The target is the Torsin-1A C-terminal domain-containing protein from Echinacea, and the sequence used here may be just one domain of it. The site is mostly helical, with hydrophobic side chains lying between two acidic patches.

Target sequence: MWGVALYGVFFMLCCGTIECCWRGSRNDPQIEYKPQQPQQRQPPPDPPKPNYQHEYKPNLDALADAFEDHLFGQPLAYMTVLGAIDGHVTNPNPPKPLVLSLHGPAGTGKNHISRLVVENLYTNGMKSGCVTVKMSTLDFPHHEHLYQYKEELVPFIKTKVSECHNHLFIFDEVENMPPGLLDSMRSFLDHNTKVDGVDYRKVIVIFRSNLAAQAINKHLMESYEKGIAREDIMSVDMERIISNEVSGKSDAGFNKARIIDSHLVSHFIPFFPLELSHVRQCIQAEFKDRGEASNSISEDEVLAKLQFDGPNGSRVFAVKGCKNVAEKVNIILYKIKNKDRKRRNNMRSEL

Starting design, an 89-residue minibinder: SSPRARRAIAALIRAFRRIEAEIDSARAALRRSGSRRARRFARRVLRRAKAFSQFLFNVDDGGDPEFARVRQRLDYLLLKLQRRLRRAR

Predicted complex (target, then binder):
């Protein structure tokens, strides 16, 4: 290793002083240096050599604080994601990439937790050169192009990891991706050695999907009927449920194609539908983030602008989770601001 | 499961409920105030809860699902208490 590095540097310096130095200094019978070159070698483009490694600056305390302040009603995601990220980040030699698969209904926090992770691992957050997002409908819209997508994905990933060894990939809408596309990643995710001189073991991959949402909701409701709180639902049971849905084994005969190879996944993580109390926590956090105080009245006004559903027409679960909380808080803050302005104006006119 | 195992699990659940109540009290105290008294109380509770967690790690549970639930719930509560205490400074 040392000899190769030293030889490479020495070779570059002699190339900088150009071939004359090397030709004039030789003592052996090498009258002419005849390089071994491929017959059809194209001139290499001057490759850009971006390096984003400096943007990777994990702050695990801030990550935990962000989960505490902004992740509500998701105890299994809280524990599993936080623990998995901490363990992977603090290990100087992880044996393989960390692969997290997030499953549940829309608006339950899959995108939100991903953003919290990215913002606390990378200085530029979601815009970091260490972060890549791929969406099925945007990046892989045509299932008939599966072969082409596979051919393009592998060198793309190699390039990105070469630019940042701690690269984080997000694959969103994986239920809509061409079946078998993500299997092309197996060589990078199962190996615990370098592949073609690139070490993938520090990589984090996040899959996001609405697959298994109905099975997750069913298991939650069955647990509640038995008096089991969502905090007491076992991760191993949820991983089995999600893994069966992803592999297509739960409905024999309908879905034979695997979308995500379950052997690649380190953790399958459920996102439960959110209840009124969890949405109230989202509302409280939103007011606090704006430097405003909330109370039961303003919180109830925001809740009244959100949709809830549930079994037998009940209003137990938020249809969109916390997705629209910020927009509804805007409306309530505007009403409060106008009330305060009108009150102040009335006091001045009475004087 | 044996009567002896059932009695042991019941005692474990009672011990856990006691620790759980103490953790809830410590978190509530820290939420109300970051005072030295609240932090000292929470540190005592954290030490006891960590000792109980270590005991659970070392116990042969025979695969009992209630034991597994207690371990998971305690781990969750410990994370929340430790985070609240750290931020109270």
């Amino acid at each position: 290793m040392w000899g190769v590095a030293l030889y490479g540097v020495f070779f570059m310096l002699c190339c900088g002083t150009i071939e004359c130095c090397w030709r004039g200094s030789r003592n052996d019978p090498q009258i002419e240096y005849k390089p071994q070159q491929p017959q059809q070698r194209q001139p290499p483009p001057d490759p850009p050599k971006p390096n984003y490694q400096h943007e990777y600056k994990p702050n695990l305390d801030a990550l935990a604080d962000a989960f505490e302040d902004h992740l509500f009603g998701q105890p299994l995601a809280y524990m599993t994601v936080l623990g998995a990220i901490d363990g992977h980040v603090t290990n100087p030699n992880p044996p393989k990439p960390l692969v997290l698969s997030l499953h549940g209904p829309a608006g339950t926090g899959k995108n939100h937790i991903s953003r919290l992770v990215v913002e606390n691992l990378y200085t530029n957050g979601m815009k970091s050169g260490c972060v890549t997002v791929k969406m099925s409908t945007l990046d892989f819209p045509h299932h008939e192009h599966l072969y082409q997508y596979k051919e393009e994905l592998v060198p793309f990933i190699k390039t990105k990891v070469s630019e940042c060894h701690n690269h984080l990939f997000i694959f969103d809408e994986v239920e809509n991706m061409p079946p078998g596309l993500l299997d092309s990643m197996r060589s990078f995710l199962d190996h615990n050695t370098k592949v073609d001189g690139v070490d993938y073991r520090k990589v984090i991959v996040i899959f996001r999907s609405n697959l298994a949402a109905q099975a997750i909701n069913k298991h939650l409701m069955e647990s509640y009927e038995k008096g089991i709180a969502r905090e007491d639902i076992m991760s191993v049971d949820m991983e089995r449920i999600i893994s069966n849905e992803v592999s297509g084994k739960s409905d024999a005969g309908f879905n034979k194609a695997r979308i995500i190879d379950s052997h690649l996944v380190s953790h399958f993580i459920p996102f439960f539908p959110l209840e009124l109390s969890h949405v109230r926590q989202c509302i409280q956090a939103e007011f606090k983030d704006r430097g405003e105080a909330s109370n039961s009245i303003s919180e109830d006004e925001v809740l009244a602008k959100l949709q809830f559903d549930g079994p037998n027409g009940s209003r137990v679960f938020a249809v969109k989770g916390c997705k629209n909380v910020a927009e509804k808080v805007n409306i309530i803050l505007y009403k409060i601001k106008n009330k305060d302005r009108k009150r102040r104006n009335n006091m001045r006119s009475e004087l | 499961s044996s009567p002896r195992a059932r009695r042991a699990i019941a005692a474990l659940i009672r011990a856990f409920r006691r620790i759980e109540a103490e953790i809830d009290s410590a978190r509530a105290a820290l939420r109300r105030s970051g005072s030295r008294r609240a932090r000292r109380f929470a540190r005592r509770v954290l030490r006891r809860a960590k000792a109980f967690s270590q005991f659970l790690f070392n116990v042969d549970d025979g695969g009992d699902p209630e034991f597994a639930r207690v371990r998971q719930r305690l781990d969750y509560l410990l994370l929340k208490l430790q985070r609240r205490l750290r931020r109270a400074r």

All structures here are predictions, and each effect on binding reflects a model's assessment of the interface, with nothing measured.

The starting design docks through its third helix. Its Y76 and L79 lie against the target's central patch of P75, Y78 and M79. On one side, binder R69, Q72 and R73 meet the target stretch from E231 to S235. On the other, binder K80 and several arginines face target D61, D65, E68 and D69. Substitutions always refer to the binder, and each variant is compared with the working design, the best so far.

The first variant is K80M+R83K. Binder K80 forms a salt bridge with target E68 and touches Y78, while R83 bridges to target D61 and D65. The result is a large predicted loss, and the model cannot place the binder reliably. Removing the charge opposite E68 is a plausible cause, though the change at 83 may contribute.

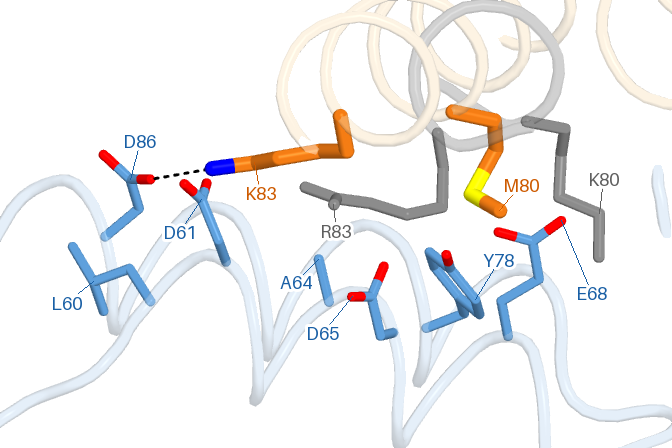
R83K and K80M near target D61, D65, E68 and Y78, with old side chains gray, new ones orange and target residues blue. Each close-up shows one of several predicted models, with close polar atoms joined by dashes; the text goes by what most predictions agree on, which may be fewer bonds.

P65R+R83H replaces a proline that has no stable contact, along with the same arginine facing target D61 and D65. This pair is predicted to stabilize the complex. R65 reaches target D237, H83 rests on target A64, and binder R86 picks up the salt bridge to D65. The binder may profit from adding an ion pair while a neighbor covers for the lost arginine. Both substitutions enter the working design.

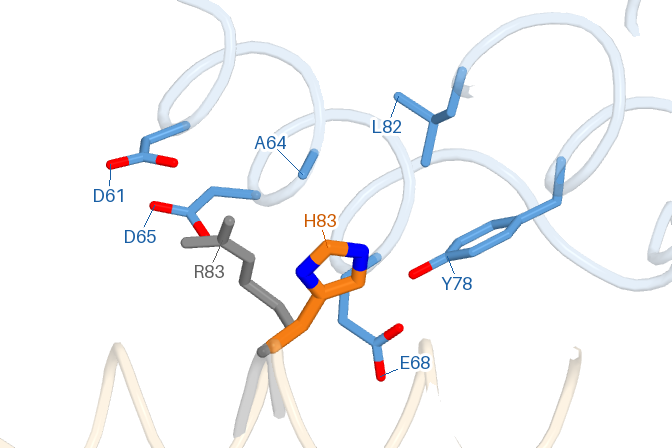
R83H beside target D61, A64, D65 and E68.

In F67L+D75Y, neither original residue holds a lasting contact with the target. Predicted affinity rises. L67 stays out of the interface, but Y75 lies against target M79, and binder L79 now reaches target L82, although a few contacts elsewhere lapse. An aromatic ring probably suits this nonpolar surface better than a carboxylate does. Both are carried forward.

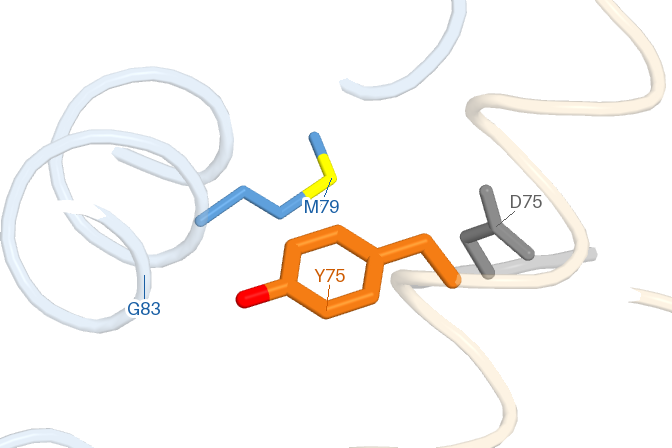
D75Y next to target M79 and G83.

A68T+L79I alters an alanine that grazes target M234 and a leucine nestled against target Y78, M79 and L82. Predicted affinity is essentially unchanged, so the working design stands. The binder shifts, T68 meets M234, and I79 keeps all of the leucine's partners, suggesting that either branched side chain can fill this spot.

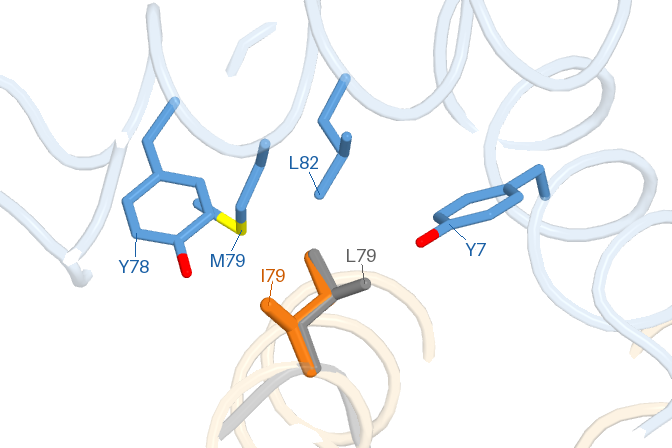
L79I among target Y78, M79 and L82, with the old binder overlaid on the new pose.

Y75W+L79G changes the tyrosine on target M79 and that same leucine. This variant is far less likely to bind, by the model. W75 keeps M79 and adds target G83, but G79 only brushes target Y78. Glycine strips out hydrophobic packing and tends to weaken helices, making it the likelier culprit.

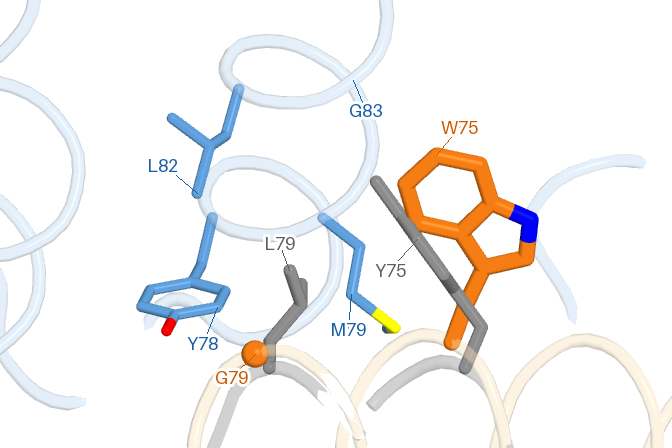
Y75W and L79G facing target Y78, M79, L82 and G83.

Next comes R69Y+K80R, where binder R69 leans on target M234 and K80 pairs with target E68. The variant performs about the same in silico and is not kept. Y69 retains M234 and hydrogen-bonds to target D232, and R80 preserves the salt bridge. Binder Q72 loses its bond to the backbone of target E231, which may offset what is added.

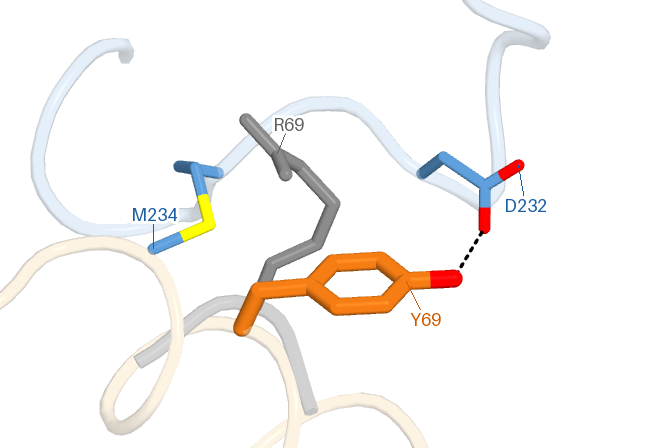
R69Y alongside target D232 and M234.

R65M+Q72L replaces two polar residues. Binder R65 pairs with target D237, and Q72 sits on target M79 and M234 while hydrogen-bonding to the backbone of E231, I233 and S235. The variant is predicted to destabilize the complex severely, and no dependable binding mode emerges. Neither nonpolar side chain can supply the original polar interactions, so either change could be responsible.

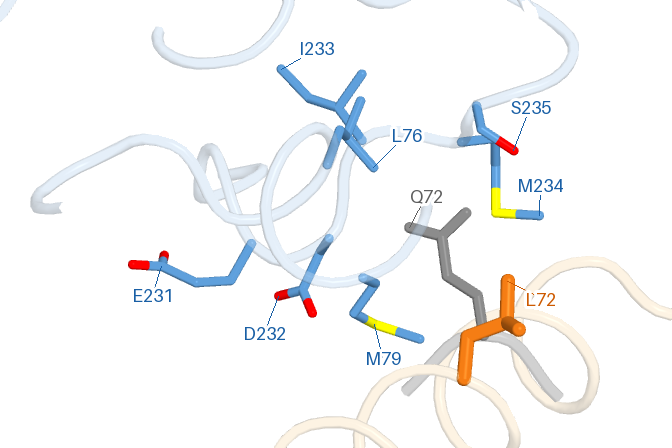
Q72L near target M79 and the stretch from E231 to S235.

Y76F+K80R acts on the tyrosine touching target P75, M79 and E231, and on the lysine paired with target E68. Predicted affinity falls. F76 gains target Y78 but lets go of E231, R80 keeps its salt bridge, and binder R87 ends up near the like-charged target K288. Since K80R appeared earlier without net harm, suspicion rests on the missing tyrosine hydroxyl.

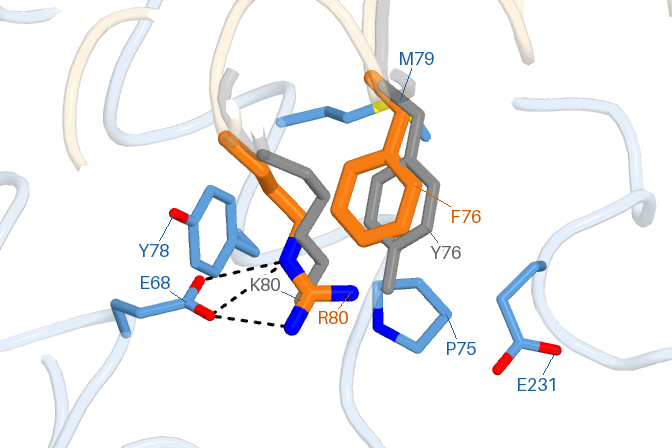
Y76F and K80R with target E68, P75, Y78, M79 and E231.

K80E+R86K revisits the partner of target E68 and changes the arginine that bridges to target D61 and D65. The variant underperforms badly in silico, with no trustworthy docking. Glutamate at 80 would face another glutamate, and that repulsion is an easier explanation than the charge-preserving swap at 86.

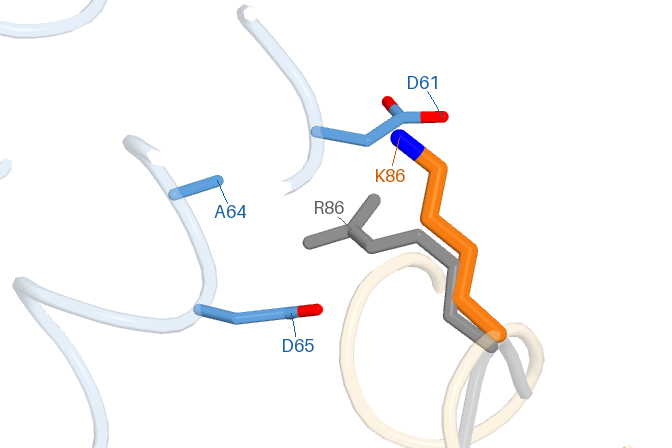
R86K by target D61, A64 and D65, with the variant overlaid on the earlier design's pose.

L79Y+R86H changes that arginine again, together with the leucine on target Y78, M79 and L82. Predicted affinity drops sharply. Y79 keeps the same partners, but H86 loses the salt bridges and scarcely reaches target D61. The binder moves, loosening the packing of its Q72, Y76 and K80. The bulky ring may force this shift, and the lost charge could add to the cost.

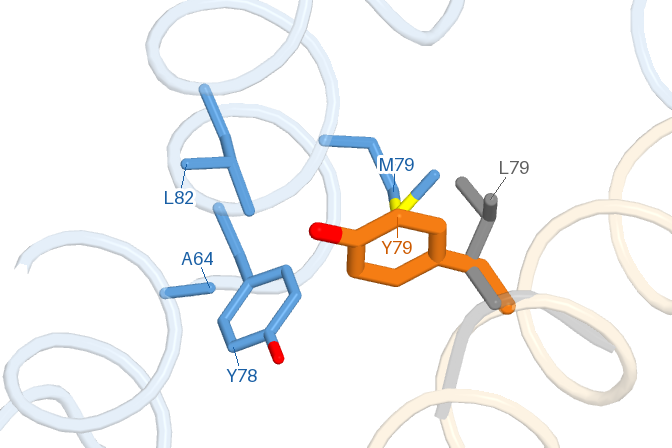
L79Y against target A64, Y78, M79 and L82, with the old binder overlaid on the new pose.

R40A+Y75M combines a second-helix arginine that has no regular target partner with the tyrosine on target M79. It is less likely to bind, by the model. A40 makes no contact and binder M75 still touches M79, so the contacts offer little explanation. A flat ring may simply cover this surface better than a flexible chain.

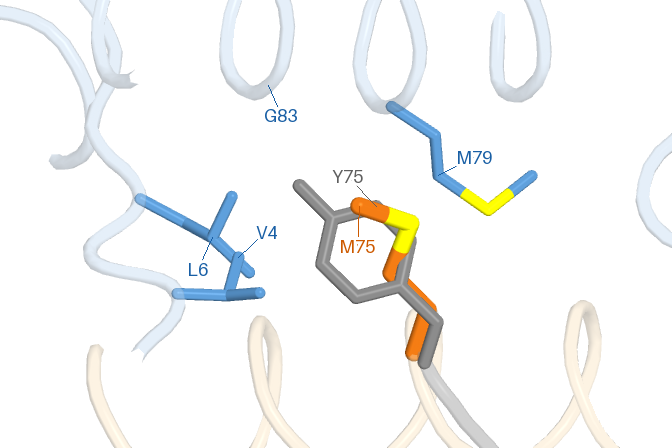
Y75M near target M79 and G83.

In F41R+R87K, the second-helix phenylalanine has no persistent target contact, and the arginine pairs with target D69. The outcome is a large predicted gain. K87 keeps that salt bridge and R41 does not engage the target, but other second-helix residues now do. Binder K50 pairs with target D61, while Q54 hydrogen-bonds to the backbone of target G83 and rests on D86. The effect looks indirect, perhaps a resettling of that helix, and cannot be assigned to either substitution alone. Both join the working design.

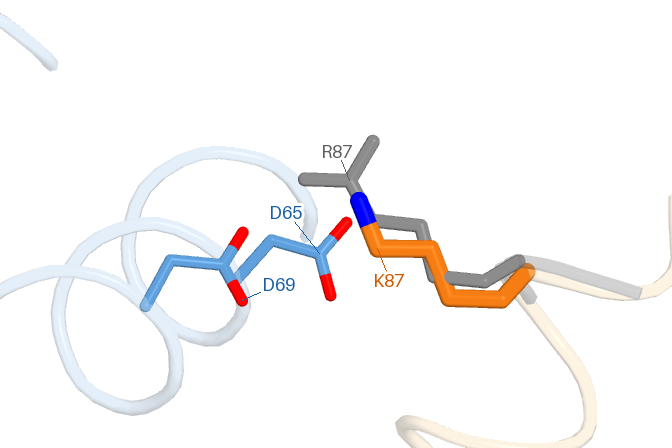
R87K opposite target D65 and D69.

F57K+R65L changes a second-helix phenylalanine lying on target T80, G83, A84 and H267, plus the arginine that pairs with target D237 close to R240. Predicted affinity falls steeply. Neither replacement holds a contact, and the links made by binder K50 and Q54 disappear too. F57 plausibly anchors the second helix, although the lost D237 salt bridge may also matter.

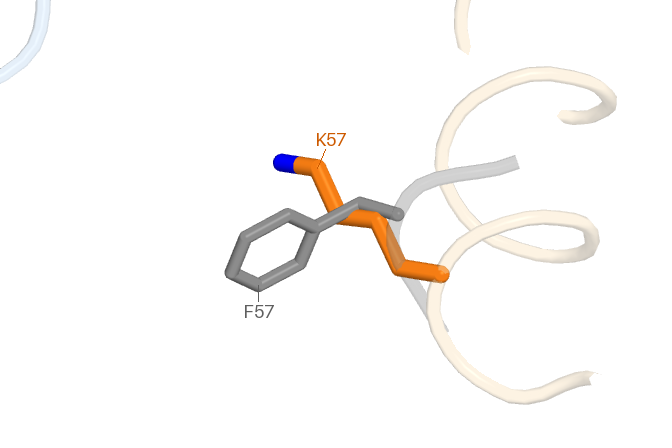
F57K with the old binder overlaid on the new pose, and no target residue near enough to be drawn.

L46Y+K80R replaces a leucine that just skims target D61 and the lysine paired with target E68. There is no clear predicted gain or loss, and the working design stays. Y46 hydrogen-bonds to D61 and binder K50 gains a salt bridge to target D86, while R80 drifts to the edge of contact with E68. These changes may cancel.

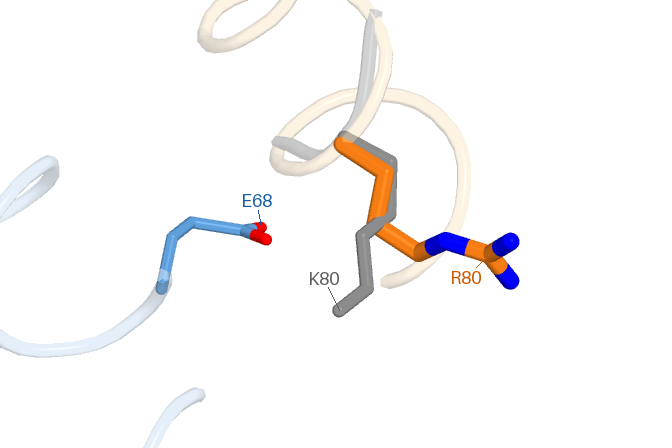
K80R near target E68, with the old binder overlaid on the new pose.

In Y75F+R86T, the tyrosine lies on target M79 and hydrogen-bonds to the backbone of M79 and G83, and the arginine touches target D61 and pairs with D65. The variant is about as likely to bind, by the model, and is not adopted. F75 keeps the packing without the hydrogen bonds, T86 touches only D61, and binder K87 loses target D69. The hydroxyl at 75 and the charge at 86 thus seem dispensable, which points toward L79Y as the trouble in the earlier L79Y+R86H.

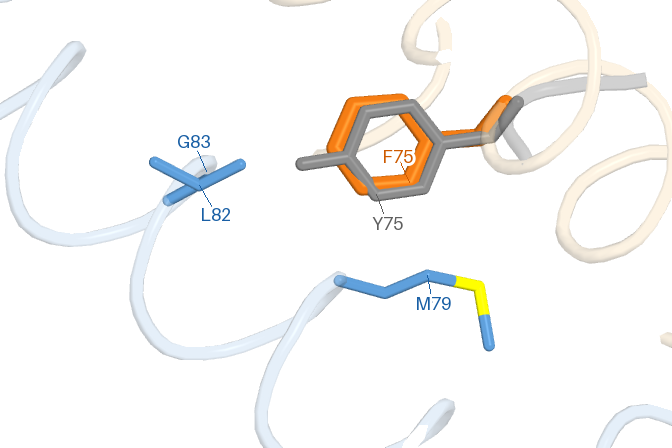
Y75F beside target M79, L82 and G83.

The best design overall carries P65R+R83H, F67L+D75Y and F41R+R87K. It far outperforms the starting design in silico, and its interface is predicted with confidence.

Final design: SSPRARRAIAALIRAFRRIEAEIDSARAALRRSGSRRARRRARRVLRRAKAFSQFLFNVDDGGDRELARVRQRLYYLLLKLQHRLRKAR

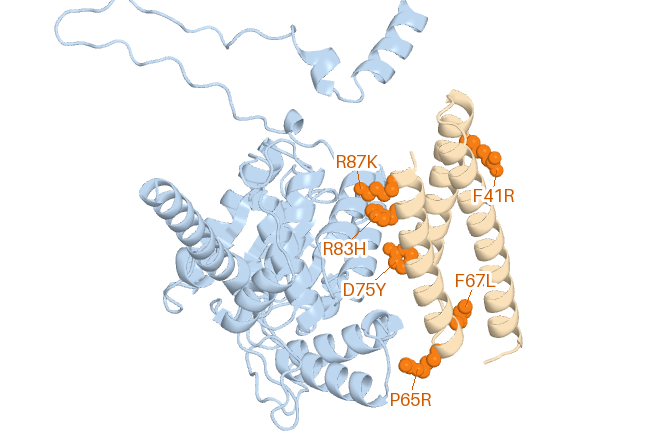
The final complex, with the target pale blue, the binder pale orange and side chains that differ from the start as orange spheres.

Because the substitutions came in pairs, the preferences at single positions are inferences. At the center, the predictions favor covering target P75, Y78, M79 and L82 with an aromatic ring at binder position 75, tyrosine at 76, and leucine or isoleucine at 79. They also favor engaging the second helix, with F57 on the target surface around G83 and A84, Q54 bonded to the G83 backbone, and K50 paired with target D61.

On the flanks, the predictions favor Q72 against the backbone of the target's E231 to S235 stretch, arginine at 65 for target D237, and a positive side chain at 80 facing target E68. Binder positions 69 and 86 appear more forgiving, and histidine serves at 83. The changes to avoid are those that accompanied large predicted losses: a neutral or acidic residue at 80, glycine or tyrosine at 79, nonpolar residues at 65 or 72, and lysine in place of F57.